The surface of bacterial chorismate mutase that this antibody Fv covers is a patchwork of loops and short helices, with a little strand, much of it near the enzyme's C-terminus. All structures and changes in binding described here are computed predictions, not measurements.

Target sequence: MAALRGATTLDADTREQVLDRTTELLRELLGRNGLTSSDVVSLLFTATDDVRSEFPAAAVRAAGIADVPMLCARELAIQGGSGIPLCVRVMAHVTTDRPRQELRHPYLRGASQLRSDLPE

Starting antibody: VH: QVQLVQSGAEVKKPGSSVKVSCKASGGTSSNYAINWVRQAPGQGLEWMGGINPNSGYTNYAQKFQGRVTITADKSTSTAYMELSSLRSEDTAVYYCARHEASFDGEWAFMGVWGQGTTVTVSS VL: QSVLTQPPSASGTPGQRVTISCSGSSSKINIILFNWYQQLPGTAPKLLIYLNLKRYSGVPDRFSGSKSGTSASLAISGLQSEDEADYYCAAFDAYLRENVFGGGIKLTVL

HC and LC mark the antibody's heavy and light chains, each numbered sequentially. Every trial mutates the incumbent, the best design so far, and is compared with it.

## Trial 1

Which direction does affinity move with HC tryptophan 107 to arginine?

Prediction: Upward. The starting antibody cannot be placed reliably on the target, so there are no earlier contacts to compare. In CDR-H3, HC Arg107 forms a backbone-to-backbone hydrogen bond with target Leu114. That bond needs no particular side chain, so arginine may help indirectly, perhaps through the loop's shape. The mutation is carried forward.

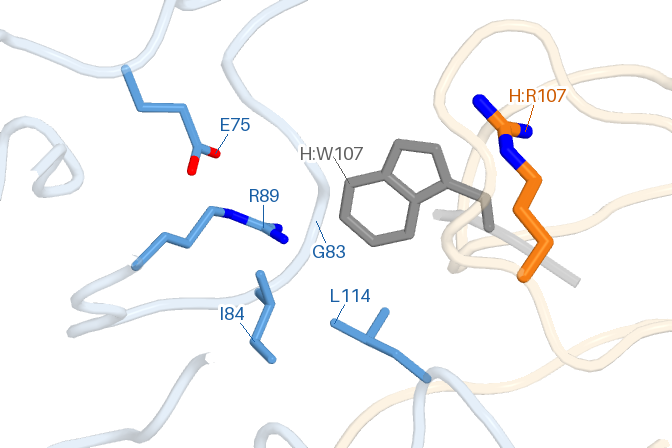
HC tryptophan 107 to arginine, with the old side chain gray, the new one orange, and target residues including Arg89 and Leu114 blue. The close-ups each come from a single predicted structure, whose polar contacts are dashed; the description keeps to bonds found in a majority of the models.

## Trial 2

Is the LC isoleucine 32 to tyrosine variant worse at binding than the incumbent?

Prediction: No, it is better. In CDR-L1, isoleucine rests against target Ile84 and hydrogen-bonds through its backbone to target Gln113. Tyrosine keeps both contacts and also meets target Pro85. Aromatic rings often stack well on proline, which may explain the gain. This variant becomes the incumbent.

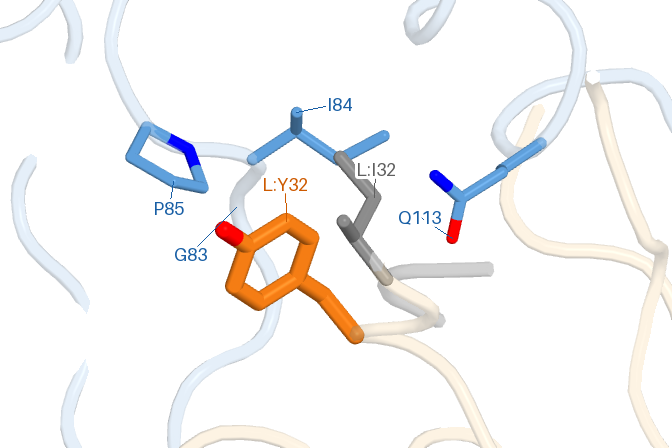
LC isoleucine 32 to tyrosine, beside target Ile84, Pro85 and Gln113.

## Trial 3

Which label fits HC isoleucine 51 to valine: beneficial, detrimental or neutral?

Prediction: Detrimental. Neither residue makes lasting contact with the target from this CDR-H2 position, so the contacts do not explain the loss. Isoleucine stays.

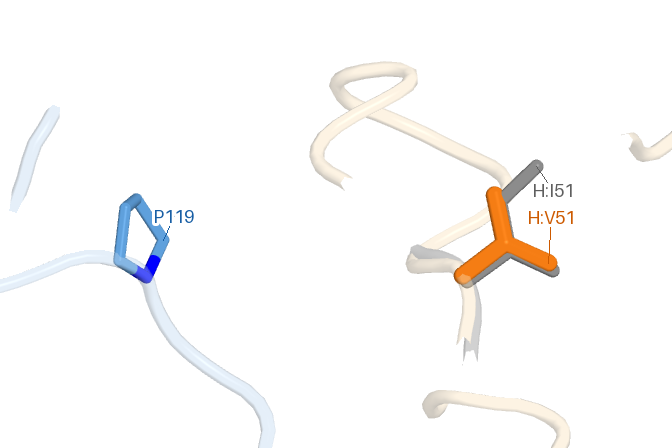
HC isoleucine 51 to valine, with target Pro119.

## Trial 4

Is binding gained or reduced with HC alanine 101 to tyrosine?

Prediction: Reduced. Alanine, in CDR-H3, has no stable target contact, whereas tyrosine lies against target Arg115 and Asp117 and hydrogen-bonds to the latter. HC Asn52 also gains a hydrogen bond to that aspartate, and HC Arg107 settles against target Leu114. The bulky ring may carry a cost that these added contacts do not reveal. Alanine stays.

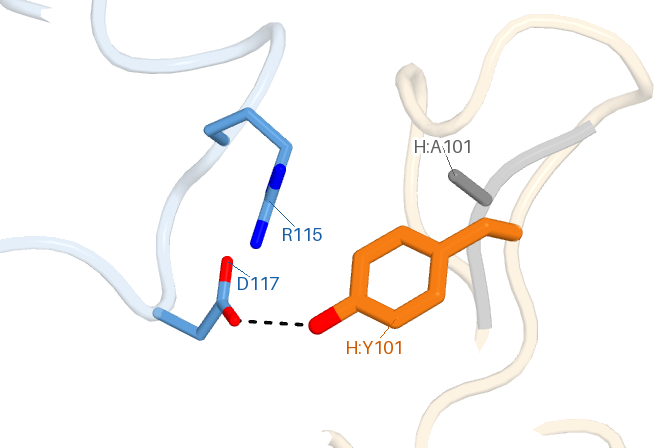
HC alanine 101 to tyrosine, beside target Arg115 and Asp117.

## Trial 5

Is the HC histidine 99 to asparagine variant expected to keep, gain or lose binding?

Prediction: Likely to lose binding. This CDR-H3 histidine hydrogen-bonds to target Ser116 and nestles against both it and target Asp117. The smaller asparagine holds neither, and LC Leu33 loses target Gln113 and Leu114. Gains elsewhere, including a salt bridge from HC Asp104 to target Arg5, apparently cannot compensate.

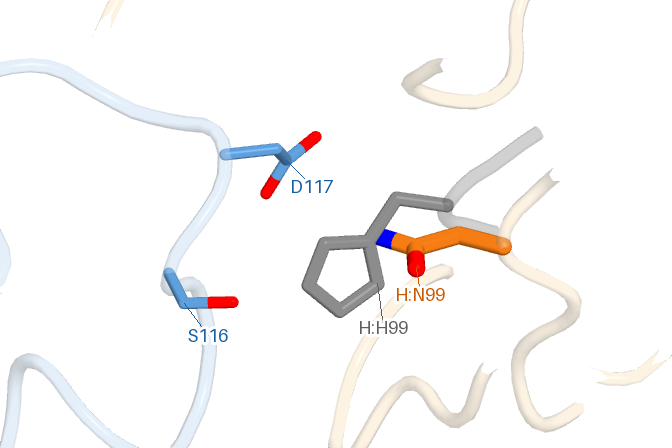
HC histidine 99 to asparagine, with target Ser116 and Asp117.

## Trial 6

Which way does affinity move with HC histidine 99 to arginine?

Prediction: Downward. Arginine forms a salt bridge with target Asp117 but gives up the hydrogen bond to target Ser116 and brings its positive charge near target Arg115. LC Leu33 loses the same contacts as before. These costs plausibly outweigh the new charge pair.

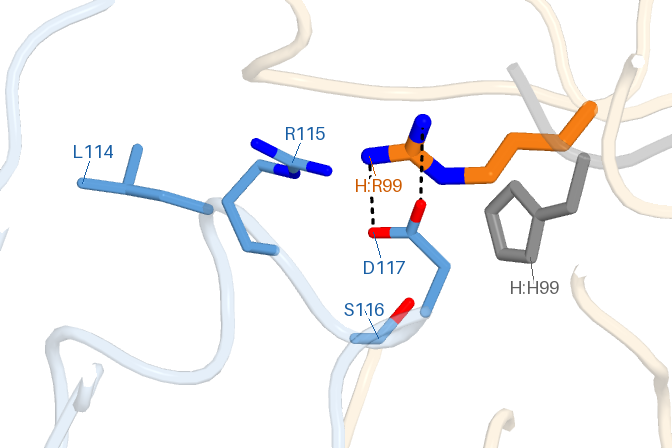
HC histidine 99 to arginine, beside target Arg115, Ser116 and Asp117.

## Trial 7

Does the HC histidine 99 to glutamine variant bind worse than the incumbent?

Prediction: Yes, it is worse. Glutamine only grazes target Ser116 and Asp117, and LC Leu33 again loses contacts, despite gains at HC Asn52 and HC Asp104. Polarity alone seems a poor substitute for a ring that both packs and hydrogen-bonds. Histidine stays.

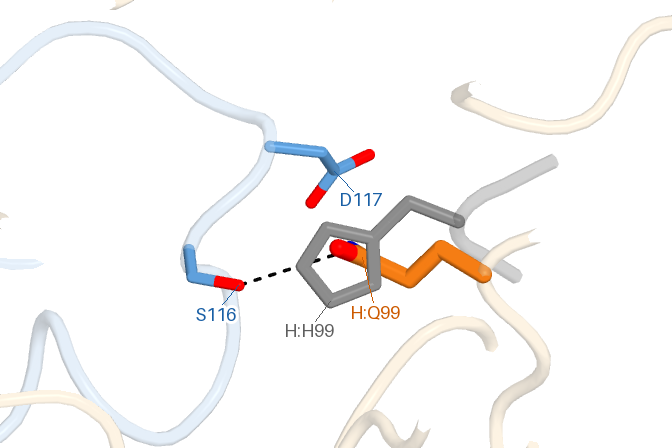
HC histidine 99 to glutamine, with target Ser116 and Asp117.

## Trial 8

Is HC arginine 107 to histidine beneficial, detrimental or neutral?

Prediction: Detrimental. The backbone hydrogen bond with target Leu114 gives way to a glancing contact. Flexible arginine may let the loop settle in a way that the rings of histidine and tryptophan do not. Arginine stays.

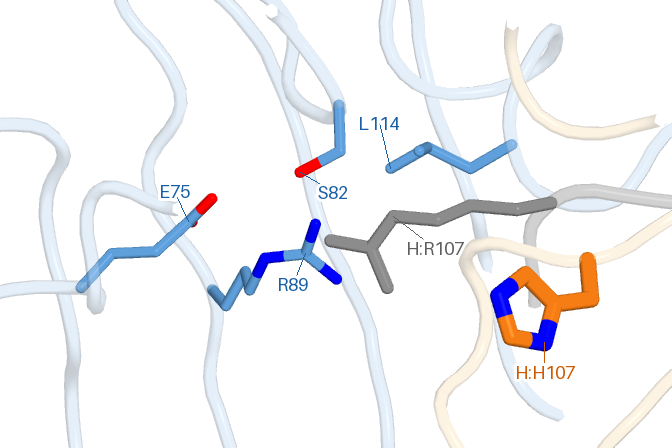
HC arginine 107 to histidine, with target Glu75, Ser82, Arg89 and Leu114.

## Trial 9

Is binding gained or reduced with HC tyrosine 57 to arginine plus LC phenylalanine 92 to arginine?

Prediction: Gained. In CDR-H2, HC Arg57 keeps tyrosine's contact with target Arg104, despite their like charges, and also reaches target Pro119. In CDR-L3, LC Arg92 retains phenylalanine's contacts with target Gln113 and Ser116 but not Ser112. LC Ala94 newly meets target Gly110. This trial cannot divide the credit between the mutations, and both are carried forward.

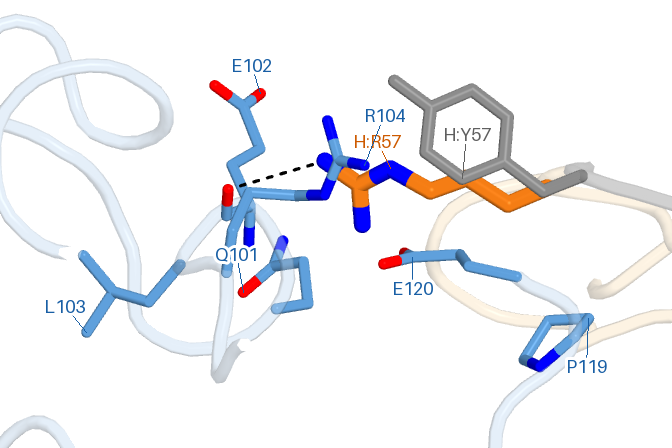
HC tyrosine 57 to arginine, with target residues including Arg104, Pro119 and Glu120.

## Trial 10

Should we expect LC tyrosine 32 to isoleucine to keep, gain or lose binding?

Prediction: Likely to lose binding, by a large margin. Tyrosine now leans on target Pro85, while isoleucine touches both target Ile84 and Pro85. The backbone bond to target Gln113 persists, and LC Arg92 and LC Ala94 gain hydrogen bonds to target Ser112. The contacts do not explain the drop, though a ring may fit the proline better than a branched chain does. Tyrosine stays.

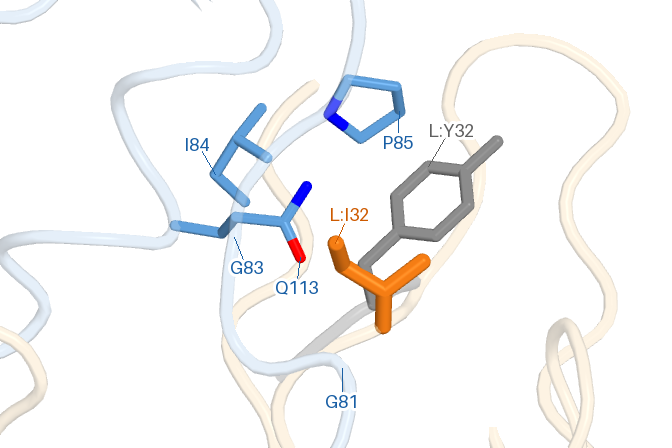
LC tyrosine 32 to isoleucine, beside target Ile84, Pro85 and Gln113.

## Trial 11

Where does affinity go with LC asparagine 30 to glutamine plus LC asparagine 99 to tyrosine?

Prediction: Steeply downward. In CDR-L1, LC Asn30 merely brushes target Gln113, whereas glutamine bonds to it through its own backbone. In CDR-L3, LC Asn99 hydrogen-bonds to the backbone of target Ser116, which tyrosine hardly contacts. Elsewhere, LC Arg92 gains a bond to target Ser112 and HC Asn54 loses target Gln101. The lost hydrogen bond is a plausible cause, but neither mutation is tested alone. Both are dropped.

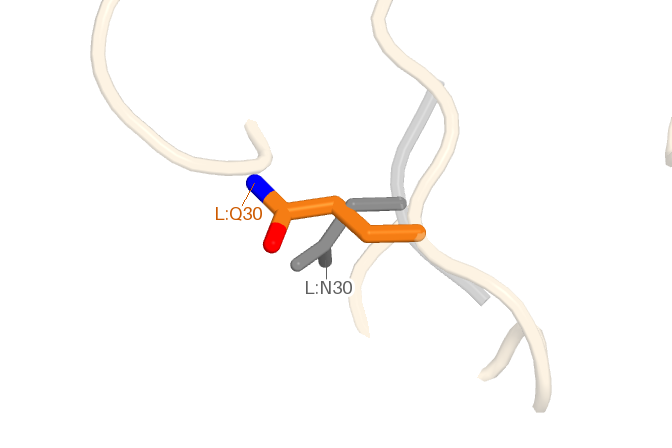
LC asparagine 30 to glutamine, with no target residue near enough to draw.

## Trial 12

Is the variant with LC asparagine 30 to glycine and LC arginine 92 to phenylalanine worse at binding than the incumbent?

Prediction: Yes, it is worse. Glycine gains a backbone hydrogen bond to target Gln113, and phenylalanine adds contact with target Ser112. Meanwhile, target Leu114 loses contact with HC Glu106, and its backbone bond shifts from HC Arg107 to HC Ala108. Either mutation could be responsible, and neither is kept.

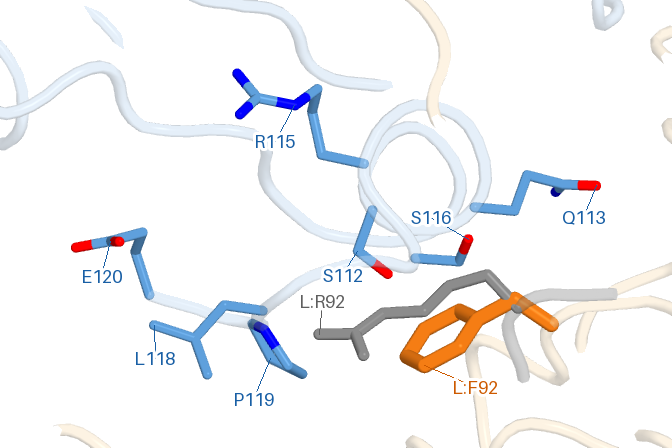
LC arginine 92 to phenylalanine, with target Ser112, Gln113 and Ser116.

## Trial 13

Which describes HC threonine 58 to valine: beneficial, detrimental or neutral?

Prediction: Neutral. These similarly sized residues both just skim target Pro119 from CDR-H2, suggesting that threonine's hydroxyl contributes little. The incumbent stands.

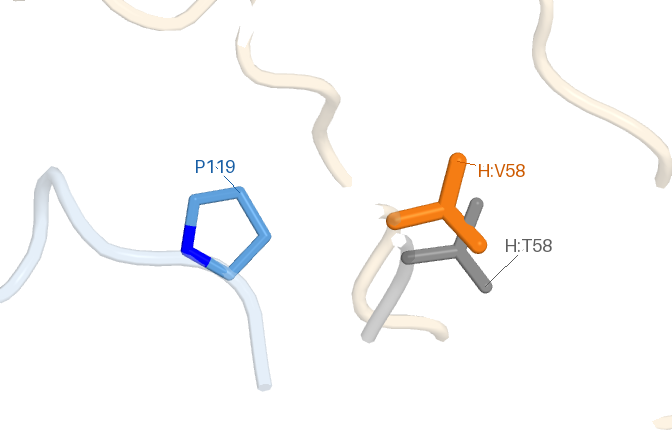
HC threonine 58 to valine, near target Pro119.

## Trial 14

Is binding gained or reduced with LC arginine 92 to phenylalanine alone?

Prediction: Reduced. Phenylalanine keeps contact with target Gln113 and Ser116 and adds target Ser112 and Pro119, but HC Glu106 again loses target Leu114. Arginine may better suit this largely polar patch, and it stays. This comparison supports LC Arg92 in its own right, while the contribution of HC Arg57 remains unresolved.

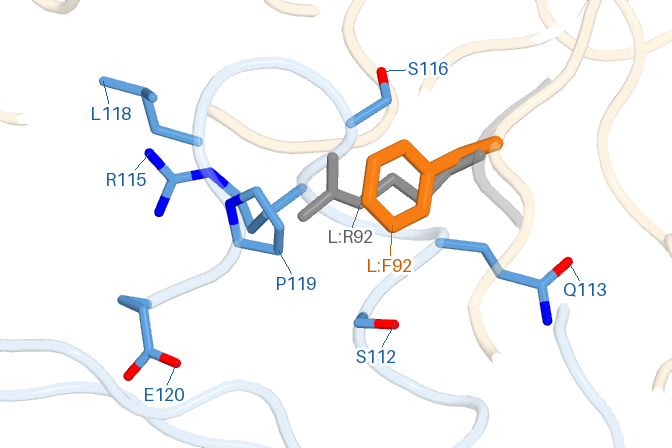
LC arginine 92 to phenylalanine, beside target Ser112, Gln113, Ser116 and Pro119.

## What the target favors

The best design comes from trial 9 and combines HC Arg57, HC Arg107, LC Tyr32 and LC Arg92. It is predicted to bind far better than the start, with moderate confidence in the modelled interface.

Final antibody: VH: QVQLVQSGAEVKKPGSSVKVSCKASGGTSSNYAINWVRQAPGQGLEWMGGINPNSGRTNYAQKFQGRVTITADKSTSTAYMELSSLRSEDTAVYYCARHEASFDGERAFMGVWGQGTTVTVSS VL: QSVLTQPPSASGTPGQRVTISCSGSSSKINIYLFNWYQQLPGTAPKLLIYLNLKRYSGVPDRFSGSKSGTSASLAISGLQSEDEADYYCAARDAYLRENVFGGGIKLTVL

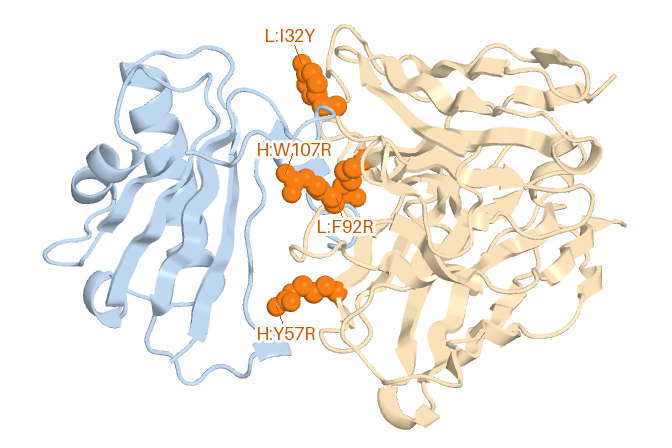
The final complex, with the target pale blue, the antibody pale orange and side chains that differ from the start as orange spheres.

The predictions favor a binder that grips target Gln113 through Asp117 with both chains. They prefer histidine at HC 99, for packing and hydrogen bonding, and arginine over the rings tried at HC 107 and LC 92. Beside that stretch, they strongly prefer aromatic tyrosine to isoleucine at LC 32, against target Pro85.

The model also shows HC Glu106 forming salt bridges with target Arg5 and Arg89, LC Leu33 covering hydrophobic target Ile84 and Leu114, and LC Asn99 bonding to the backbone of target Ser116. These look worth preserving, though none is tested alone.

The predictions argue against replacing HC His99, shortening HC Ile51 or putting bulky tyrosine at HC 101. They also caution against choosing a mutation just because it adds contacts.